# Interface substitutions in a nanobody designed against a probable Fe(2+)-trafficking protein

The target is the probable Fe(2+)-trafficking protein of Koribacter versatilis.

Target sequence: MAHMVKCVKLGREAEGLEEPPFDSELGQKIYNNVSAEAWRGWTEHQKMLLNEYRLQPWKKEHQEFLVQQMEAYFFGEGSEAPKEFVPPSH

Starting nanobody, numbered sequentially along the chain: EVQLVESGGGLVQPGGSLRLSCAASGFTFGIYIDSWVRQAPGKGLEWVAVILWDGSQKDYVDSVKGRFTISRDNAKKSLYLQMNSLRAEDTAVYYCARYIIGGGGIEDFDRAVRGQGTLVTVSS

Co-folded model of the target and the binder:
């Protein structure tokens, strides 16, 4: 049976993910509060961020930026793409 | 949930080649990084090579650049590591690992999904 959540991004009840997307407090928070539909929206937004900011998501600072963007996207105000991000030096 | 199974390890002489394979099954939510990581005797885990879910970017640790090639075949749900010009220092258990972007850094191996590993021994 589908797991239903009151999706914080959509503002309505919707089908959630079958399991947390990753094993962490944030992953559990997403599982409890974010629909599968909203998660797919984040996935597309994340691809845009990778492309626009030339991110290498295996790098620590780039990973931290993406986590901050995810938290803002689902749980913060104003999840619009940032106008500018300058990748840190290696 | 996703499951990963490594194969292709073995014993090889210095200067030789091996090709490791990683078969993925199950479903992954989101976009991710696939990696080969290794654990040499008496050492911790070290990432060796990374590739994005769509193959658009790759990177390697300096000690294997020019010798190892990571690749993927998404139709076969498979990840590969071609290892050429092998050295004794490459002896390790090799794991394939998958990291959901946003779920932790690539250095946090406890957050990765990974297989049981395949042993590569490079010895004269």
């Amino acid at each position: 049976m589908a797991h239903m959540v009151k999706c914080v991004k959509l503002g309505r009840e919707a089908e959630g993910l079958e399991e947390p997307p990753f094993d962490s407090e944030l992953g559990q928070k997403i599982y409890n509060n974010v629909s599968a539909e909203a998660w797919r929206g984040w996935t597309e937004h994340q691809k845009m961020l990778l492309n626009e900011y030339r991110l290498q998501p295996w790098k620590k600072e780039h990973q931290e930026f993406l986590v901050q963007q995810m938290e803002a996207y689902f749980f913060g105000e104003g999840s619009e793409a940032p106008k500018e991000f300058v990748p840190p030096s290696h | 949930e996703v499951q990963l199974v490594e194969s292709g390890g073995g014993l090889v002489q210095p200067g030789g080649s091996l090709r490791l394979s990683c078969a993925a099954s199950g479903f992954t939510f989101g976009i991710y990084i696939d990696s080969w990581v290794r654990q040499a005797p008496g050492k911790g885990l070290e990432w060796v090579a990374v590739i994005l879910w769509d193959g658009s970017q790759k990177d390697y640790v300096d000690s294997v650049k020019g010798r190892f090639t990571i690749s993927r075949d998404n139709a076969k749900k498979s990840l590969y590591l071609q290892m050429n010009s092998l050295r004794a220092e490459d002896t390790a258990v090799y794991y394939c690992a998958r990291y959901i972007i946003g779920g932790g850094g690539i250095e946090d191996f406890d957050r990765a999904v990974r297989g049981q590993g395949t042993l590569v021994t490079v010895s004269s």

All structures and effects on binding described here are computed predictions, not measurements.

## CDR1 and CDR2 at the target's loops

The CDR2 substitution Q57W is predicted to impair binding severely. In the starting design, binder Q57 hydrogen-bonds to the backbone of target L55 and lies against target W58. The variant cannot be placed reliably on the target, so its contacts are uncertain, but a bulky indole may be unable to reproduce the amide's bond. The starting sequence remains the working design.

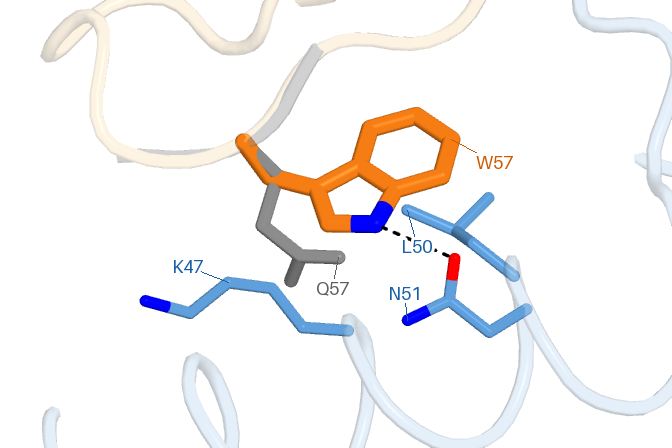
Q57W near target K47, L50 and N51, with the old binder superposed on the new pose (old side chain gray, new side chain orange, target residues blue). These views use one predicted model apiece and draw its polar contacts as dashes; the discussion ignores those that don't recur across predictions.

Combining F29P in CDR1 with I106V in CDR3 is predicted to be harmless, with no clear gain. Binder F29 rests on target L17 and E19, whereas the proline only grazes target P21 and W39. The valine keeps the isoleucine's contact with target W58. Elsewhere, new packing on target L50 and L66 may offset lost hydrogen bonds to E19 and W58 and lost packing on F22. Neither substitution is kept.

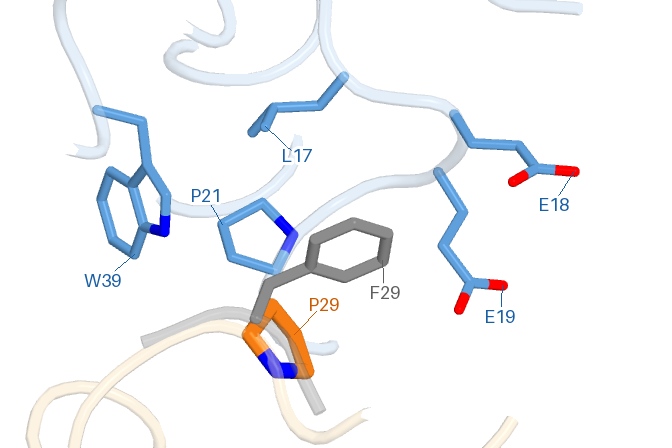
F29P with target L17, E18, E19, P21 and W39.

F29R together with D59K is predicted to be harmful, and the pair is dropped. The arginine lies against target L17 and W39 but forms no salt bridge with nearby E19, which also loses its bond to the backbone of binder E1. The lysine still touches target W58, without the aspartate's hydrogen bond. Both bonds also vanish in the harmless preceding variant, so their loss is an incomplete explanation.

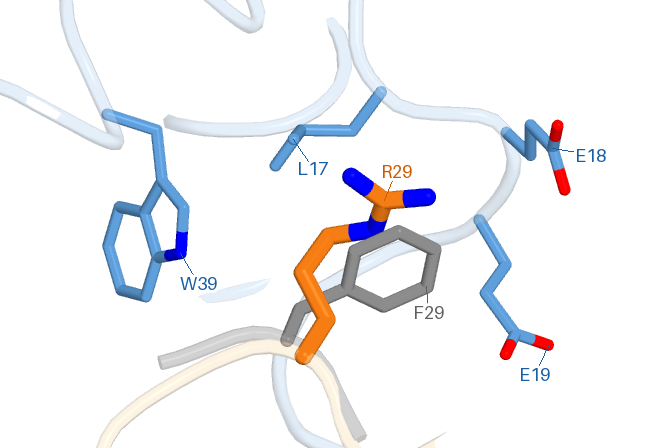
F29R with target L17, E18, E19 and W39.

Pairing F29P with I33F is predicted to improve binding. Binder P29 trades the phenylalanine's contacts with target L17 and E19 for packing on P21 and a backbone hydrogen bond to W39. Binder F33 meets target P57 and W58, as the isoleucine does, and an aromatic face may suit these two rings better. The bond from binder D59 to target W58 is again lost. Neither substitution is tested alone, so the gain belongs to the pair, and both enter the working design.

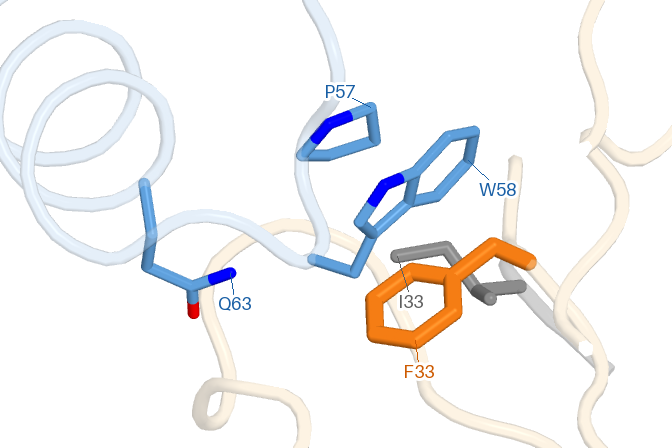
I33F with target P57, W58 and Q63.

## The target's helical face and its flanking loops

In CDR3, I101Q is predicted to be very harmful. Binder I101 sits among target Q46, P57 and L66. Glutamine hydrogen-bonds to Q46 and reaches target M70 but leaves P57 and L66, while binder I31 and I106 lose target K47 and W58, respectively. A new salt bridge between binder D108 and target K60 does not compensate. The site appears to favor nonpolar packing over an amide, and isoleucine stays.

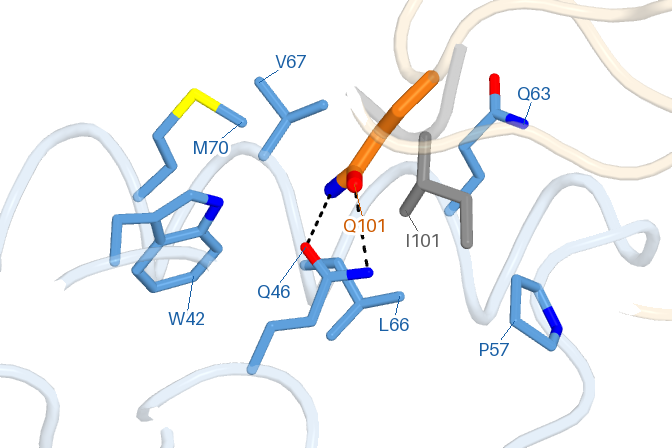
I101Q with target W42, Q46, P57, Q63, L66, V67 and M70.

The variant carrying P29M and I101T is predicted to impair binding and is set aside. Methionine spreads over target L17, E19, P21 and W39, but the backbone bond to W39 is gone. Threonine keeps target Q46 and L66 yet, like glutamine, gives up P57. The backbone bond to target Q63 also shifts from binder G104 to G105. Either a less rigid CDR1 or a smaller, more polar residue at binder position 101 could account for the result.

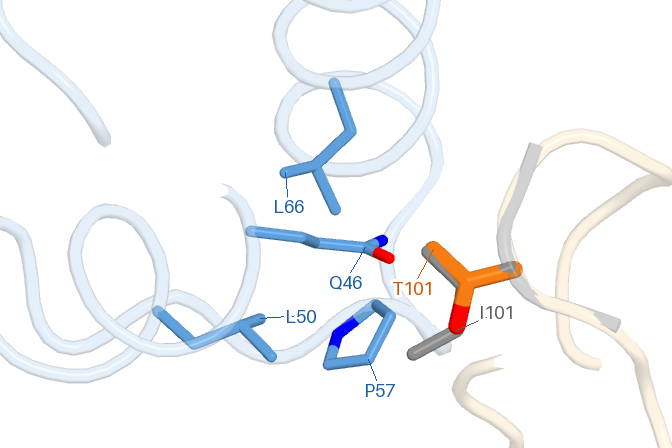
I101T with target Q46, L50, P57 and L66.

Two CDR2 substitutions, V50H and Q57I, are together predicted to impair binding greatly. In the working design, both original residues lean on target W58, and binder Q57 bonds to the backbone of target L55. No dependable arrangement emerges for the variant. Isoleucine has no side-chain group to make that bond, and histidine puts a larger, polar ring in place of a compact hydrocarbon, so either may contribute. Both are discarded.

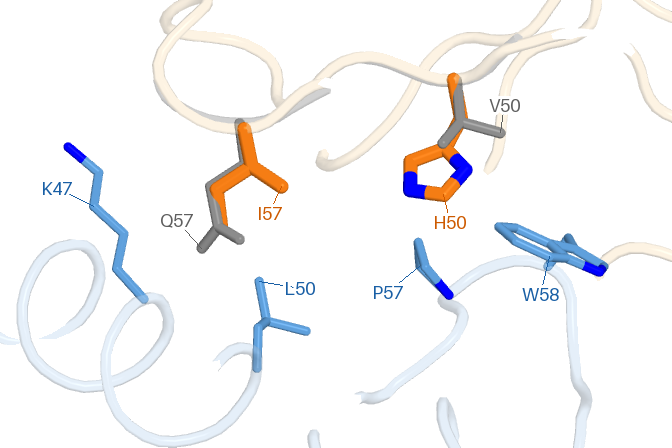
Q57I and V50H with target K47, L50, P57 and W58, the old binder superposed on the new pose.

I101V with G102W is predicted to be strongly harmful. Valine retains only target L66 of the isoleucine's three partners. Binder G102 lies lightly against target F22, Q63, V67 and M70, whereas the tryptophan engages only F22. Binder I31 and L52 also shift toward target L50, losing K47 and W58, respectively. A large ring replacing glycine may distort CDR3, although the shorter valine could matter too. The working design is unchanged.

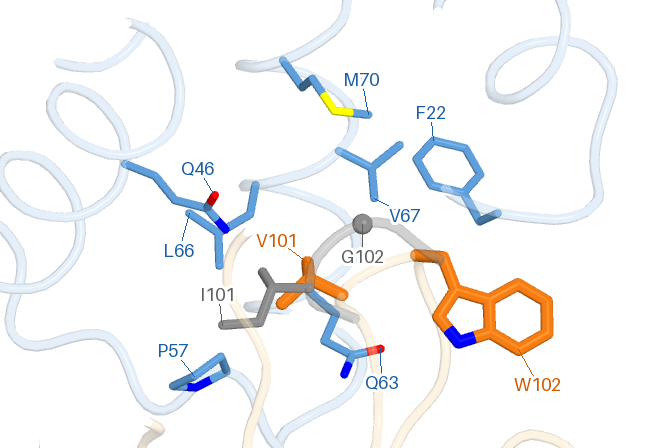
I101V and G102W with target F22, Q46, P57, Q63, L66, V67 and M70.

Introducing P29D and I100T is predicted to impair binding, so neither is retained. The aspartate only brushes target L17 and W39, without the proline's packing on P21 or its backbone bond to W39. Binder I100 rests on target F22, which the threonine scarcely reaches, and binder I101 loses target Q46. Small polar side chains plausibly cover the target's nonpolar P21–F22 patch poorly.

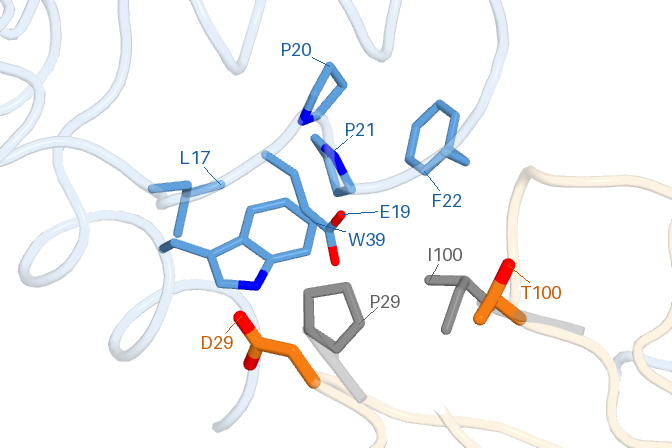
P29D and I100T with target L17, E19, P20, P21, F22 and W39.

## Around target W58 and Q63

K58Y plus G105N is predicted to leave binding essentially unchanged. Binder residue 58 skims target Q56 and W58 as either lysine or tyrosine. Asparagine at binder position 105 adds only a glancing contact with target W58 to the glycine's faint one with Q63. Both positions thus seem peripheral with these side chains. Binder R111 gains a salt bridge to target D23, while binder I31 and I101 lose their packing on target Q46. The pair is not carried forward.

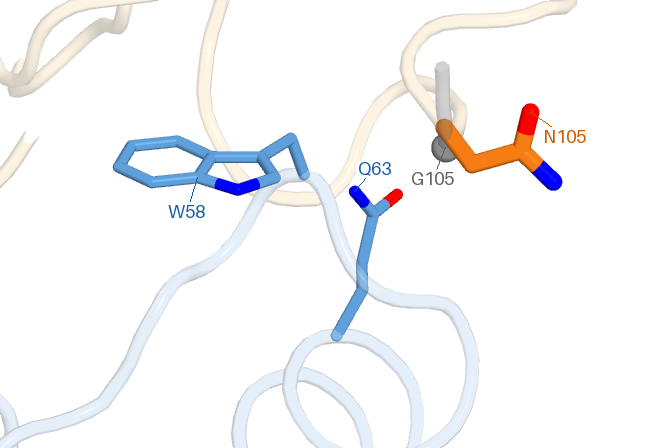
G105N with target W58 and Q63.

The combination of V50I and I106W is predicted to be harmful and is not adopted. Binder residue 50 keeps its contact with target W58. The new tryptophan, however, leaves W58 and bonds through its backbone to target Q63, while binder G104 loses its own bond there. Binder E107 moves against target W58, and binder G105 bonds to target K60. This rearrangement suggests that the indole fits the isoleucine's place poorly, though an effect of V50I cannot be excluded.

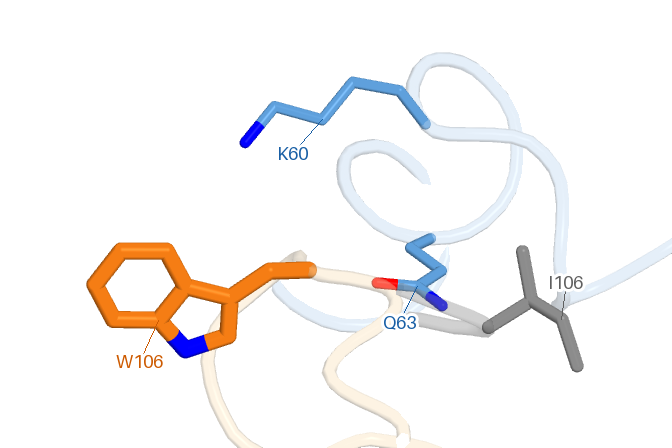
I106W with target K60 and Q63, the old binder superposed on the new pose.

## The target's T43–K47 helix segment and L55–K60 stretch

On its own, I31L in CDR1 is predicted to be helpful. Isoleucine contacts target Q46 and K47, and leucine keeps both while adding T43, one helical turn away. The two side chains have the same size, but leucine branches farther from the backbone, which probably lets it follow the helix surface more closely. L31 joins the working design.

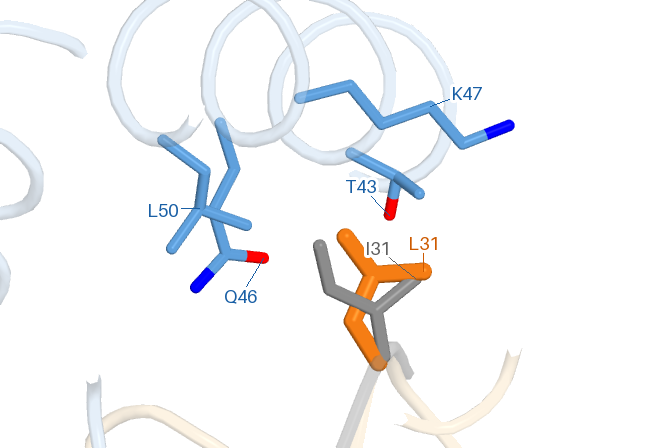
I31L with target T43, Q46, K47 and L50.

G105P and R111A, both in CDR3, are jointly predicted to improve binding. Where glycine only skirts target P57, W58 and Q63, proline settles against K60 and may also stiffen the binder's loop. Binder R111 makes marginal contact with target D23 and S24, and alanine makes no lasting contact, so little seems to be sacrificed. Binder P29 additionally reaches target E19. The two contributions cannot be separated, and both substitutions pass into the working design.

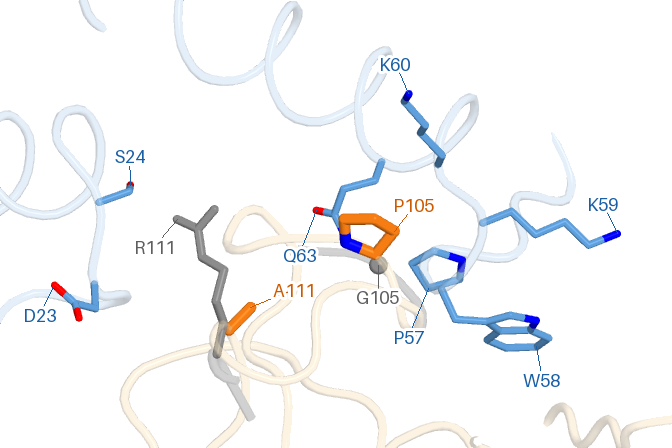
G105P and R111A with target D23, S24, P57, W58, K59, K60 and Q63.

Made in this background, Q57W is predicted to impair binding sharply. The tryptophan now has a defined place against target R54, Q56 and W58, but the glutamine's bond to the backbone of target L55 is absent. Binder G104 loses its bond to target Q63, and binder P105 slides from target K60 to E64. New contacts, including a salt bridge from binder E107 to target K60, do not make up the difference. Both Q57W variants are consistent with a need for a slim hydrogen-bonding side chain, and glutamine stays.

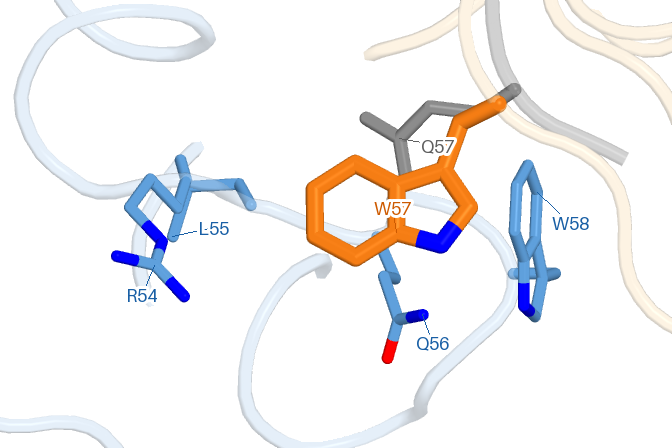
Q57W with target R54, L55, Q56 and W58.

## The interface as a whole

The best design carries F29P, I31L, I33F, G105P and R111A. Its interface is modelled with confidence, and it is predicted to bind far better than the starting nanobody.

Final sequence: EVQLVESGGGLVQPGGSLRLSCAASGFTPGLYFDSWVRQAPGKGLEWVAVILWDGSQKDYVDSVKGRFTISRDNAKKSLYLQMNSLRAEDTAVYYCARYIIGGGPIEDFDAAVRGQGTLVTVSS

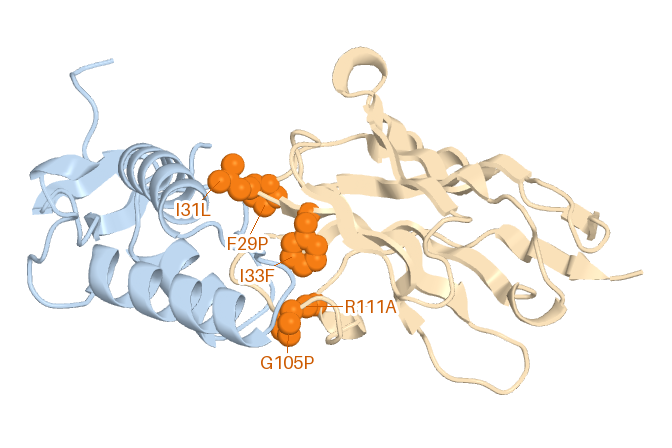
The final complex, with the target pale blue, the binder pale orange and side chains that differ from the start as orange spheres.

The predictions favor a binder that surrounds target P57 and W58 with nonpolar side chains, here F33, V50, L52, I101 and I106, and that keeps Q57 to bond with the backbone of target L55. Along the target's T43–L50 helix they favor leucine at binder position 31, next to the untested W53. The target's E19–F22 loop is met by binder P29 and I100. In CDR3, G102 and G104 offer backbone bonds to target Q63, while binder P105 rests on target K60.

Single substitutions support binder L31, Q57 and I101 most directly, whereas P29, F33, P105 and A111 are favored only as members of pairs. The predictions argue against tryptophan at binder position 57 and glutamine at 101. Less certainly, they disfavor charge at 29, smaller or polar residues at 100 and 101, and bulky rings at 102 and 106. Overall, they favor close nonpolar fit and preserved backbone hydrogen bonds over extra bulk or added salt bridges.